Rounds of substitutions on a VH/VL binder against a RimJ/RimL family N-acetyltransferase

The target is a RimJ/RimL family protein N-acetyltransferase from Streptomyces, and the sequence shown may be a single domain of it. The starting antibody covers a mixed surface. One part is nonpolar: Val28 and Pro31 beside a helix carrying Ala32, Cys34, Gly38 and Ala39, then a strand running from Ala43 to Leu47. The other part is charged, with Arg35, Arg78 and Arg81 giving positive charge and Asp60, Glu62 and Asp70 giving negative charge. VH lies mostly over the strand and VL mostly over Val28, Pro31 and the arginines. Every structure and every binding outcome below was computed, and none was measured.

Target sequence: MASGACRSLARWAFDDAGLFRLELGHRVNNPASCRVAGAAGFAVEGLQRQKLEYDGVRHDVETHARLATDPEPAEAGRPARPPAT

Starting design, VH then VL: VH: EVQLVQSGAEVKKPGESLKISCKASGYNFTRYRMGWVRQMPGKGLEWMGIIYTNNGGTRYSPSFQGQVTISADKSISTAYLQWSSLKASDTAMYYCARPFNYYPGLDYWGQGTLVTVSS VL: DIQMTQSPSSLSASVGDRVTITCQASQDIDDFLNWYQQKPGKAPKLLIYDADYLETGVPSRFSGSGSGTDFTLTISSLQPEDIATYYCQQDYNITLFTFGQGTKVEIK

Computed backbone of the complex, before any changes:
Amino acid sequence: MASGACRSLARWAFDDAGLFRLELGHRVNNPASCRVAGAAGFAVEGLQRQKLEYDGVRHDVETHARLATDPEPAEAGRPARPPAT
Amino acid sequence: EVQLVQSGAEVKKPGESLKISCKASGYNFTRYRMGWVRQMPGKGLEWMGIIYTNNGGTRYSPSFQGQVTISADKSISTAYLQWSSLKASDTAMYYCARPFNYYPGLDYWGQGTLVTVSS
Amino acid sequence: DIQMTQSPSSLSASVGDRVTITCQASQDIDDFLNWYQQKPGKAPKLLIYDADYLETGVPSRFSGSGSGTDFTLTISSLQPEDIATYYCQQDYNITLFTFGQGTKVEIK
């Protein structure tokens, strides 16, 4: 999910749906998702040990959250790259 | 301005405990991970582990698992690296370093804490 | 874990020379590769991130290239202040970074 789309969805969730807290998790070996989460203002919070299993291999998950009271994400100081297709 | 300021150099004997600190300023401490890097004299950089400063979750490189403890006190924006029983082989420079949240390259480093362990 | 192998371990070059340092990952890490410069007695400094982006304040004589498993740091015209050890580091696994062993660059 591109960071711009993620930012727009978060704005809708807070302003229109009335949600307070949004959560996002990704495998620690999925750094592209980390880029999207960070650029969309989802701060890192923690690590969930071996939460996901694919093909018999379990993976740690990094968790991010964004609160309705969190500051709007600033434009990134570093250029974003499109995710690999 | 982002700064990571580490505690001063330490001279210790084998078997003693030690806790060194890394105080962060100029950013929201709980919104970023914090890492620790070891550099033995004349050697390269070694990743030790990471802490999620918001909720205290940690992950260690395999060679450091069970050898050190990484912790943080978010009320004072400080990360810690701790040994319960130092060995001579723990003699090294220790850096704290902050992964950037989008691209987790280590964009800010502490000045280093030299730990010397000798009998 | 992901191993990073740098080449060469050391080199000596003249001011103005083009210097090339290579880094090889033990698996495909896409472009999740950083380069650091460490001058004697100083903390390391982020030089290049995401394989080929220069960190703020880094001189344009530095460049990075590569993706997948093979990466290169290039100094187009070596300067005296570039005496340092250079390290590559993967951040493909965001909780378990690994560094290359380092490349020491000296002036003849």
């Amino acid at each position: 999910m591109a960071s711009g789309a993620c930012r727009s969805l978060a704005r809708w969730a807070f302003d229109d749906a009335g949600l307070f807290r949004l959560e996002l998790g990704h495998r620690v070996n999925n750094p592209a998702s980390c880029r999207v989460a960070g650029a969309a203002g989802f701060a890192v919070e923690g690590l969930q040990r071996q939460k996901l299993e694919y093909d018999g291999v379990r993976h740690d998950v990094e968790t991010h959250a964004r609160l309705a009271t969190d500051p709007e994400p600033a434009e990134a100081g570093r250029p974003a790259r499109p995710p690999a297709t | 301005e982002v700064q990571l300021v580490q505690s001063g150099a330490e001279v210790k004997k084998p078997g003693e405990s030690l806790k060194i600190s890394c105080k962060a300023s100029g950013y929201n401490f709980t919104r970023y991970r914090m890492g620790w890097v070891r550099q033995m004299p004349g050697k390269g950089l070694e990743w030790m582990g990471i802490i999620y400063t918001n909720n205290g979750g940690t992950r260690y490189s395999p060679s450091f698992q069970g050898q050190v403890t990484i912790s943080a006190d978010k009320s004072i924006s400080t990360a810690y690296l701790q040994w319960s029983s130092l060995k001579a082989s723990d003699t090294a420079m220790y850096y704290c370093a902050r992964p950037f949240n989008y691209y987790p390259g280590l964009d800010y480093w502490g000045q280093g804490t030299l730990v010397t362990v000798s009998s | 874990d992901i191993q990073m192998t740098q080449s060469p371990s050391s080199l000596s070059a003249s001011v103005g020379d083009r210097v090339t340092i290579t880094c090889q990952a033990s698996q495909d890490i896409d472009d999740f590769l950083n380069w650091y410069q460490q001058k004697p007695g100083k903390a390391p400094k982020l030089l290049i991130y995401d394989a080929d982006y220069l960190e703020t304040g880094v001189p344009s004589r530095f460049s990075g290239s590569g993706s997948g498993t093979d990466f290169t740091l290039t100094i187009s015209s070596l300067q005296p202040e570039d005496i340092a050890t250079y390290y590559c580091q993967q951040d493909y696994n965001i909780t378990l970074f690994t560094f290359g062993q380092g490349t020491k660059v000296e002036i003849k």

Numbering simply counts along each chain and is not an antibody scheme. Each round is compared with the best design so far, called the reference.

1. The first round combined Y103H and D107N in VH with Y92K in VL. Tyr103, in CDR-H3, lay against target Arg35 and Arg78 and hydrogen-bonded to the backbone of Pro79 and Arg81. Asp107 made only slight contact with Arg78, and VL Tyr92 covered Asn29 and Pro31. In silico, the triple variant's affinity was about on par with the reference, which stayed as it was. His103 and Asn107 had no steady target contact, and Lys92 kept only a light touch near Pro31. Histidine is smaller than tyrosine, which may be why it no longer reached, though the level result suggests those contacts were not decisive.

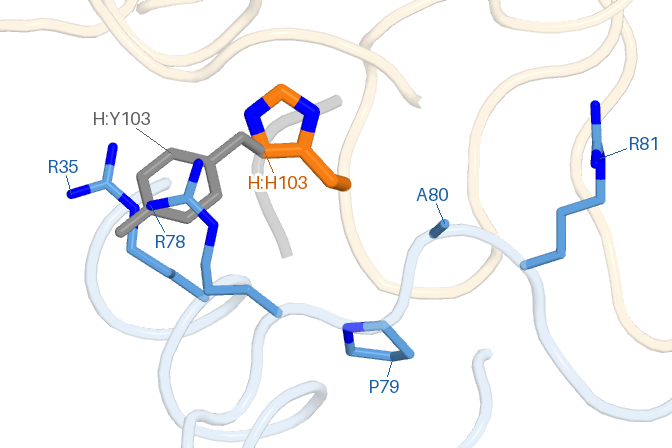
Close-up of VH Y103H, with the old side chain in gray, the new one in orange and target residues Arg35, Arg78, Pro79, Ala80 and Arg81 in blue. Each close-up shows one of several predicted models, with close polar atoms joined by dashes; some don't hold up in repeat predictions, and the text doesn't count them.

2. This round made two neighboring substitutions in CDR-L3, Y92F and N93S. Tyr92 rested on target Asn29 and Pro31, while Asn93 grazed Val28. The predicted binding call for the pair was roughly unchanged relative to the reference, so neither was carried forward. Phe92 still covered Pro31 but no longer Asn29, and Ser93 grazed Val28 as before. Phenylalanine keeps the aromatic ring and drops only the hydroxyl, which probably explains how it held on to the nonpolar proline.

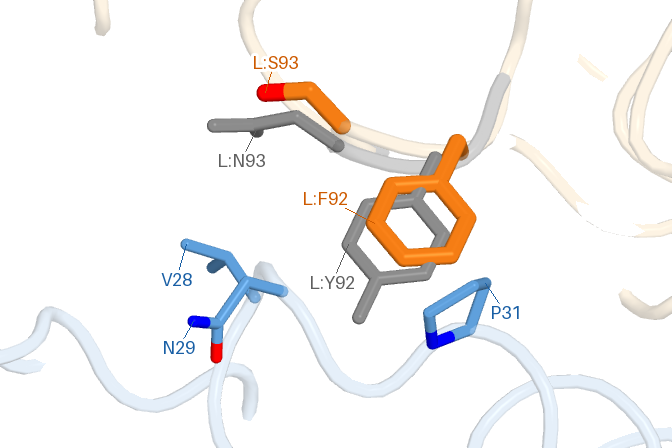
Close-up of VL Y92F and N93S beside target Val28, Asn29 and Pro31.

3. Three VH substitutions came together: Y52N, F100M and Y102R. Tyr52, in CDR-H2, spread over target Val44, Glu45, Gly46 and Leu47 and hydrogen-bonded to Glu62. Phe100 sat against Arg78, and Tyr102 against Gly38 and Ala39. The predicted affinity of this variant, set against the reference, came out far behind, and the reference was kept. The model offered no trustworthy placement for the new side chains, so there are no new contacts to read. Asparagine is much smaller than tyrosine and could not cover the same strand, a likely contributor, but the round does not separate the three changes.

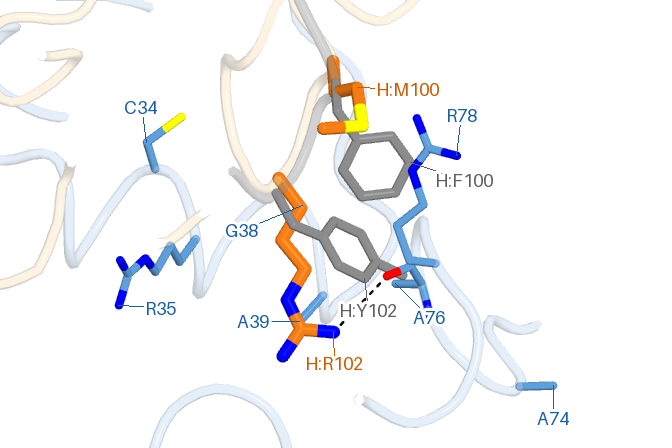
Close-up of VH Y102R and F100M near target Cys34, Arg35, Gly38, Ala39, Ala74, Ala76 and Arg78.

4. Here F100D in VH joined F32Y and Y92D in VL. Phe100 lay on target Arg78, VL Phe32 on Pro31, Ala32 and Arg35, and VL Tyr92 on Asn29 and Pro31. The variant was predicted to keep roughly the affinity of the reference, which did not change. Asp100 and Asp92 made only faint contacts, while Tyr32 still covered Pro31 and Arg35. The salt bridge to Arg35 passed from VL Asp31 to VL Asp91. That exchange of one acid for another may have helped keep the balance level.

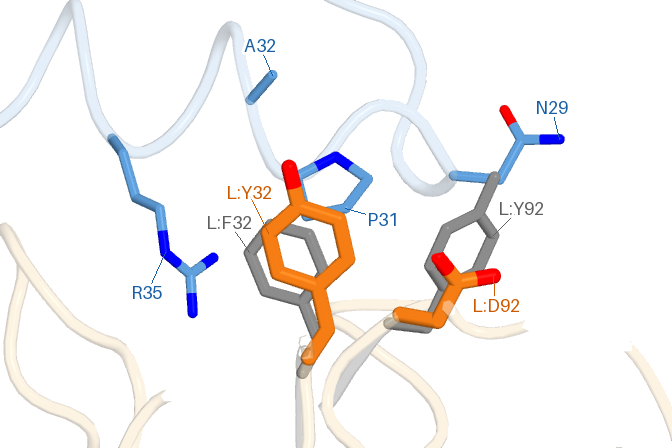
Close-up of VL F32Y and Y92D with target Asn29, Pro31, Ala32 and Arg35.

5. The substitutions were R59E and Y103R in VH and D31E in VL. Arg59 covered target Leu47 and formed a salt bridge with Asp60. Tyr103 made the contacts described in round 1, and VL Asp31 paired with Arg35 and Arg81. As long as these three were included, the binder was predicted to track the reference closely, and the reference stood. Glu59 still touched Leu47 but now sat near Asp60 with the same charge, Arg103 kept only Arg35, and Glu31 lost steady contact. Like charges repel, so Glu59 was probably not ideal, yet the prediction showed no clear cost.

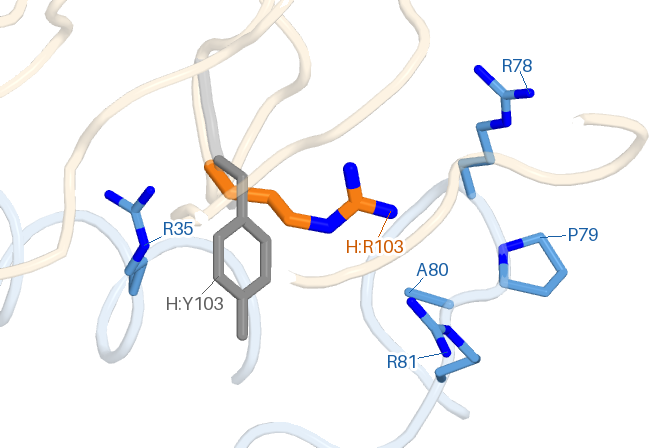
Close-up of VH Y103R with target Arg35, Arg78, Pro79, Ala80 and Arg81.

6. Two VL positions changed, D31W and I94F. Asp31 made salt bridges with target Arg35 and Arg81. Ile94 lay over Val28, Cys34 and Glu62, and its backbone paired with that of Val28. Interface score for D31W plus I94F against the target: likely far worse than that of the reference, which was retained. Neither new side chain could be placed with confidence. Tryptophan removes a negative charge that faced two arginines, and phenylalanine is bulkier than isoleucine; either could be the problem, and the round cannot say which.

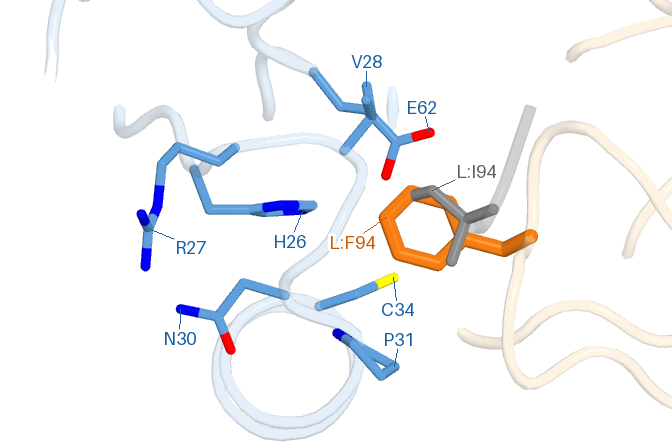
Close-up of VL I94F with target His26, Arg27, Val28, Asn30, Pro31, Cys34 and Glu62.

7. R31D in VH was combined with F32Y and Y49D in VL. VH Arg31 hydrogen-bonded to the backbone of target Gly41, touched Ala43 and paired with Asp70. VL Phe32 covered Pro31, Ala32 and Arg35, and VL Tyr49 lay on Arg78. In silico, this variant's affinity was about level with the reference, so nothing was carried forward. Asp31 in VH kept only slight contact with Ala43 and Val44, while VL Asp49 formed a salt bridge with Arg78. Opposite charges attract, so the new bridge may have offset the lost one.

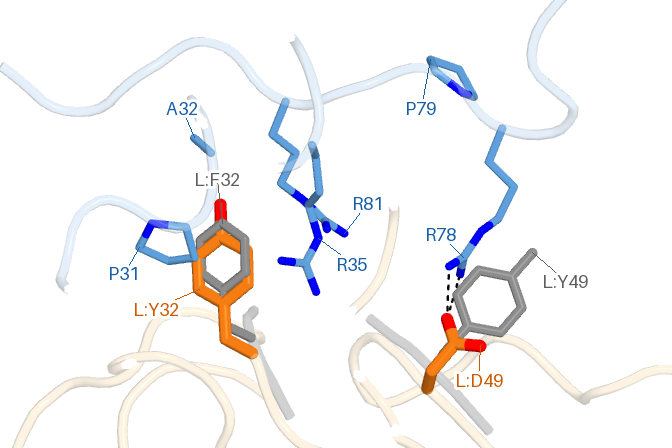
Close-up of VL F32Y and Y49D with target Pro31, Ala32, Arg35, Arg78, Pro79 and Arg81.

8. This round paired F100Y in VH with F32A in VL. Phe100 sat on target Arg78, and Phe32 covered Pro31, Ala32 and Arg35. The predicted binding call for the pair was about unchanged relative to the reference, which remained in place. Tyr100 hydrogen-bonded to the backbone of Gly77, while Ala32 just reached Pro31. Alanine is far smaller than phenylalanine, which accounts for the thinner contact; the polar contact gained by Tyr100 may have compensated.

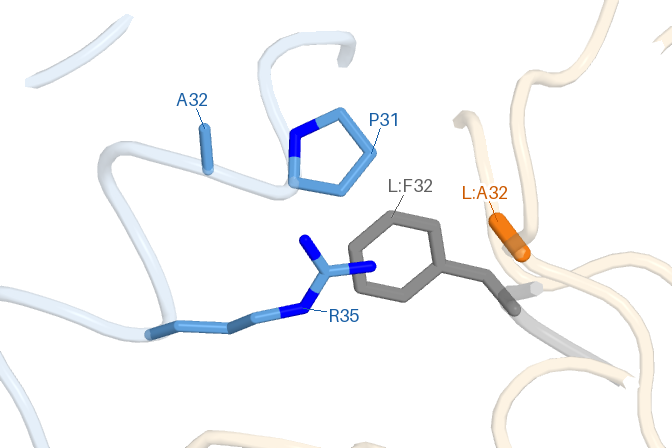
Close-up of VL F32A with target Pro31, Ala32 and Arg35.

9. D107E in VH came with F32Y and I94V in VL. Asp107 only grazed target Arg78, Phe32 covered Pro31, Ala32 and Arg35, and Ile94 lay over Val28, Cys34 and Glu62. The predicted affinity of the triple variant, set against the reference, came out ahead, and it became the new reference. Glu107 now formed a salt bridge with Arg78, Tyr32 kept its predecessor's contacts, and Val94 held its backbone pairing with Val28 while touching Pro31 and Cys34. Glutamate is longer than aspartate with the same charge, so better reach to Arg78 is a reasonable guess at part of the gain. F32Y had been level in two earlier mixed rounds, but no single change can be credited.

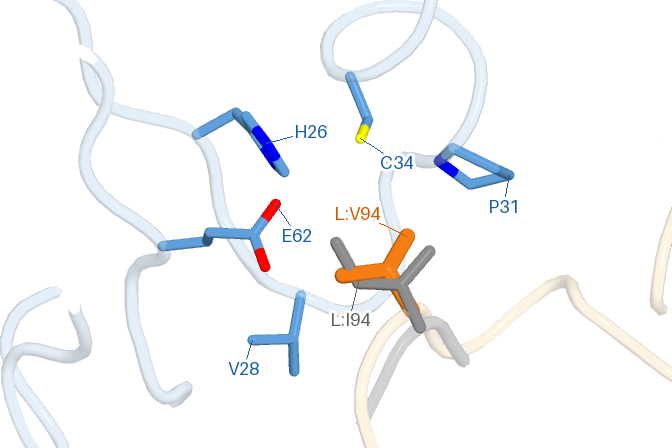
Close-up of VL I94V with target His26, Val28, Pro31, Cys34 and Glu62.

10. Starting from that design, R31G in VH was joined by D31E and Y49L in VL. VH Arg31 held target Gly41, Ala43 and Asp70. VL Asp31 bridged to Arg81, and VL Tyr49 covered Arg78 and hydrogen-bonded to the backbone of Pro79. The variant was predicted to lose affinity for the target, so the reference stood. VL Glu31 kept the bridge to Arg81, but Gly31 and Leu49 retained only slight contacts. Glycine has no side chain to pair with Asp70, and leucine cannot hydrogen-bond through its side chain, so both may have contributed.

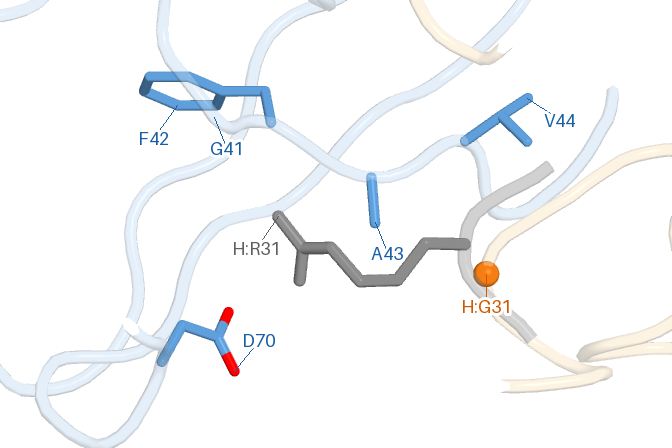
Close-up of VH R31G with target Gly41, Phe42, Ala43, Val44 and Asp70.

11. Two VL substitutions were made, Y32F and V94T. Tyr32 covered target Pro31, Ala32 and Arg35; Val94 touched Val28, Pro31 and Cys34 and paired with Val28 through its backbone. As long as both were included, the binder was predicted to underperform the reference, which was kept. Phe32 made the same contacts as Tyr32, and Thr94 even added hydrogen bonds to Glu62 and the backbone of Val28. The contact list therefore does not explain the loss. One possibility is that threonine, more polar than valine, suits this largely nonpolar spot less well.

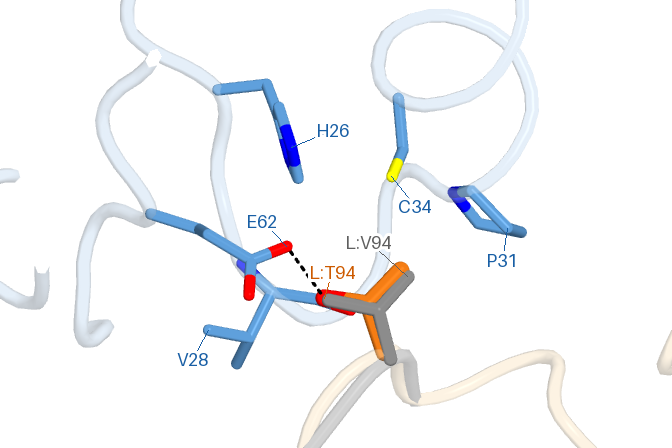
Close-up of VL V94T with target His26, Val28, Pro31, Cys34 and Glu62.

12. F100N and G105L in VH were combined with D91N in VL. Phe100 rested on target Cys34 and Arg35, Gly105 touched nothing, and VL Asp91 formed a salt bridge with Arg35. Interface score for this triple variant against the target: likely better than that of the reference, so it took over that role. The new side chains themselves did little: Asn100 had no steady contact, and Leu105 and Asn91 only brushed Arg81 and Pro31. The binder did shift on the target, however. VH Asn54 hydrogen-bonded to the backbone of Glu45, VH Asn101 paired backbone to backbone with Val44, and VH Arg31 let go of its partners. The gain may come from this new placement, and no one substitution can be singled out.

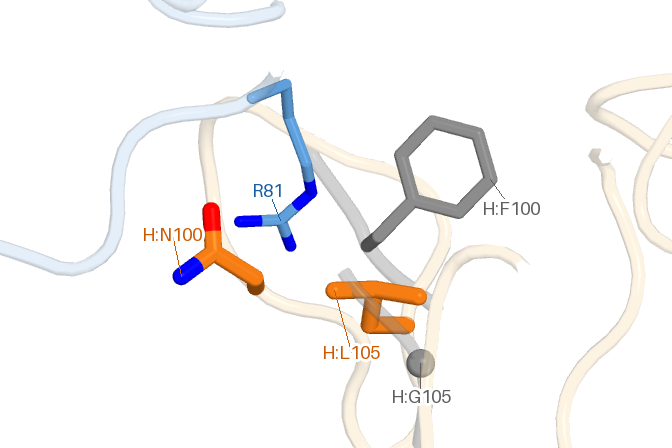
Close-up of VH F100N and G105L near target Arg81, with the old binder laid onto the new pose.

13. From the shifted design, Y52K in VH was tried with D50L and Y92G in VL. Tyr52 covered target Val44, Gly46 and Leu47 and hydrogen-bonded to Glu62. VL Asp50 bridged to Arg35 and Arg81, and VL Tyr92 lay on Pro31. In silico, the triple variant's affinity declined sharply relative to the reference, which stayed. No reliable arrangement came out for the new residues. Leucine cannot pair with arginines and glycine offers no side chain to cover Pro31, so several losses probably added up.

14. This round held G57V in VH and Y32A in VL. Gly57 made no steady target contact, while Tyr32 covered target Pro31 and Arg35 and hydrogen-bonded to the backbone of Ala32. The predicted binding call for the two together was about unchanged relative to the reference, and neither was adopted. Val57 now touched Leu47, and Ala32 kept only Pro31. Valine against leucine is a nonpolar match that may have made up for the lost ring.

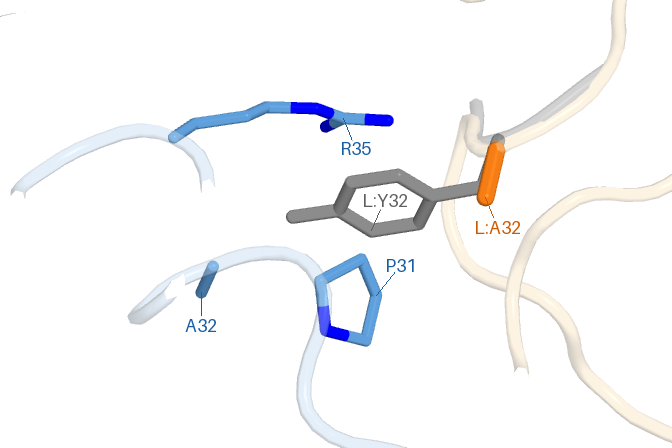
Close-up of VL Y32A with target Pro31, Ala32 and Arg35.

15. N101D and L105D in VH came with F97P in VL. Asn101 paired through its backbone with target Val44, Leu105 brushed Arg81, and VL Phe97 touched nothing on the target. The predicted affinity of this variant, set against the reference, came out behind, so the reference held. Asp101 kept the backbone pairing, Asp105 gained a salt bridge with Arg78, and Pro97 still made no contact. The contacts do not account for the decline. Proline restricts the backbone, so a disturbed CDR-L3 is possible but unproven.

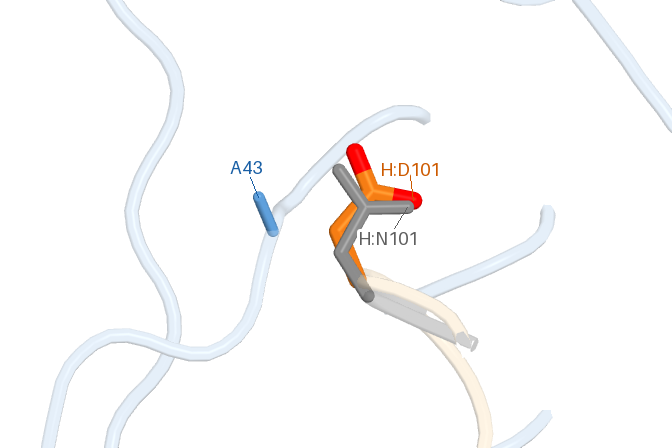
Close-up of VH N101D beside target Ala43.

16. L105D in VH was paired with V94I in VL. Leu105 brushed target Arg81, and Val94 covered His26, Val28, Cys34 and Glu62 while pairing with the backbone of Val28. The variant was predicted to lose a great deal of affinity for the target, and the reference remained. Asp105 bridged to Arg78 and Ile94 kept most of its contacts, but the binder moved: VH Arg31 regained Ala43 and Asp70, while the contacts of VH Asn54 with Glu45 and Asn101 with Val44 disappeared. Losing that placement may matter more than the added bridge, though the size of the drop is not really explained.

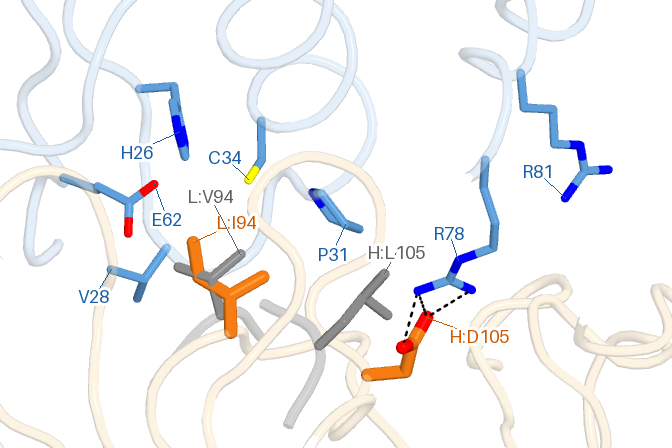
Close-up of VL V94I and VH L105D with target His26, Val28, Pro31, Cys34, Glu62, Arg78 and Arg81.

17. N101Q and L105G in VH were combined with Y92D in VL. Asn101 paired with target Val44 through its backbone, Leu105 brushed Arg81, and VL Tyr92 lay on Pro31. As long as all three were included, the binder was predicted to fall far short of the reference, which did not change. Gln101 kept the pairing and added contact with Ala43, Gly105 touched nothing, and Asp92 made only faint contacts. VH Tyr103 also lost its hold on Arg35, Gly38 and Ala39. A small charged aspartate covers Pro31 less well than an aromatic ring, which may be part of the cause, but the round does not isolate it.

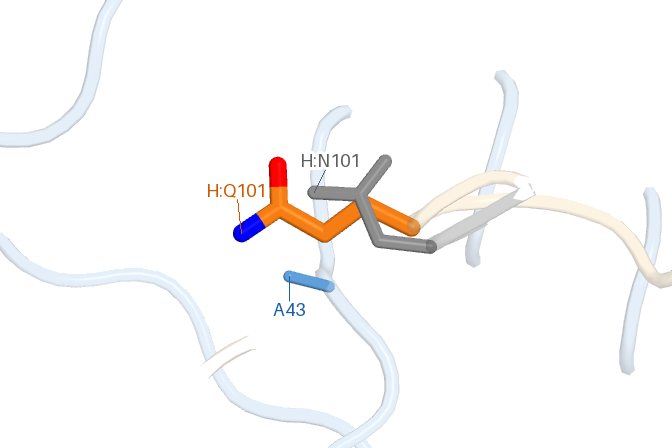
Close-up of VH N101Q beside target Ala43.

18. This round made two VH substitutions, R59T and N101Q. Arg59 touched target Leu47 and bridged to Asp60, but also sat close to Arg49, which carries the same charge. Asn101 paired through its backbone with Val44. Interface score for R59T plus N101Q against the target: likely better than that of the reference, so the pair was carried forward. Thr59 still touched Leu47, and Gln101 kept its pairing while reaching Ala43. Threonine is uncharged, so relief from Arg49 may have outweighed the lost bridge to Asp60, and the longer glutamine may have helped too.

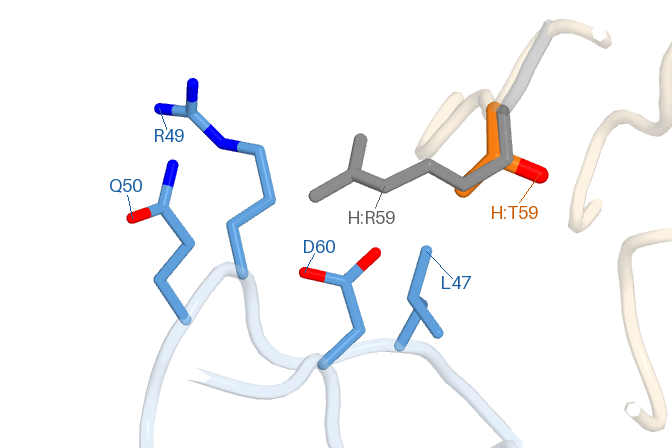
Close-up of VH R59T with target Leu47, Arg49, Gln50 and Asp60.

The variant from round 18 is the overall best, predicted to bind far better than the starting design. It carries R59T, F100N, N101Q, G105L and D107E in VH, and F32Y, D91N and I94V in VL.

Best design, VH then VL: VH: EVQLVQSGAEVKKPGESLKISCKASGYNFTRYRMGWVRQMPGKGLEWMGIIYTNNGGTTYSPSFQGQVTISADKSISTAYLQWSSLKASDTAMYYCARPNQYYPLLEYWGQGTLVTVSS VL: DIQMTQSPSSLSASVGDRVTITCQASQDIDDYLNWYQQKPGKAPKLLIYDADYLETGVPSRFSGSGSGTDFTLTISSLQPEDIATYYCQQNYNVTLFTFGQGTKVEIK

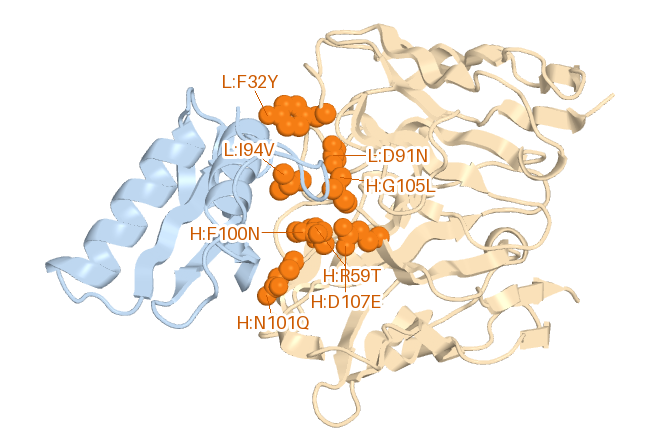
The whole final complex, with the target in pale blue, the binder in pale orange and the side chains that differ from the start shown as orange spheres.

What this target wants, as far as the predictions favor anything, is a broad aromatic and polar cover over the strand from Ala43 to Leu47. VH Tyr52 is the clearest anchor there: both rounds that replaced it, with asparagine or lysine, fell far behind, though always with other changes present. VH Arg33, facing Glu62, was never varied, so its value is only inferred from its opposite charge. At VH 59, a side chain touching Leu47 seems enough, since glutamate came out level and threonine was part of a gain. Glutamine at VH 101 appeared in both a gain and a large loss, so it looks useful only in the right company.

At VL 94, near Val28 and Cys34, the predictions favor valine. Phenylalanine, threonine and a return to isoleucine all appeared in losing rounds, each with a partner change. VL 32 is more forgiving: tyrosine is in the best design, but alanine came out level twice. VL 92 accepted phenylalanine, lysine and aspartate early on, while glycine and aspartate appeared in heavy losses later, so keeping the tyrosine over Pro31 is the cautious choice.

Toward Arg35 and Arg81, acids at VL 31 and VL 50 make chemical sense, and the rounds that put tryptophan or leucine there did badly. More acid is not automatically better, however: aspartate at VH 105 bridged to Arg78 in two rounds, and both lost. The things to avoid are shrinking Tyr52, adding bulk at VL 94, and judging a substitution by one new salt bridge when the placement of the whole binder may have changed.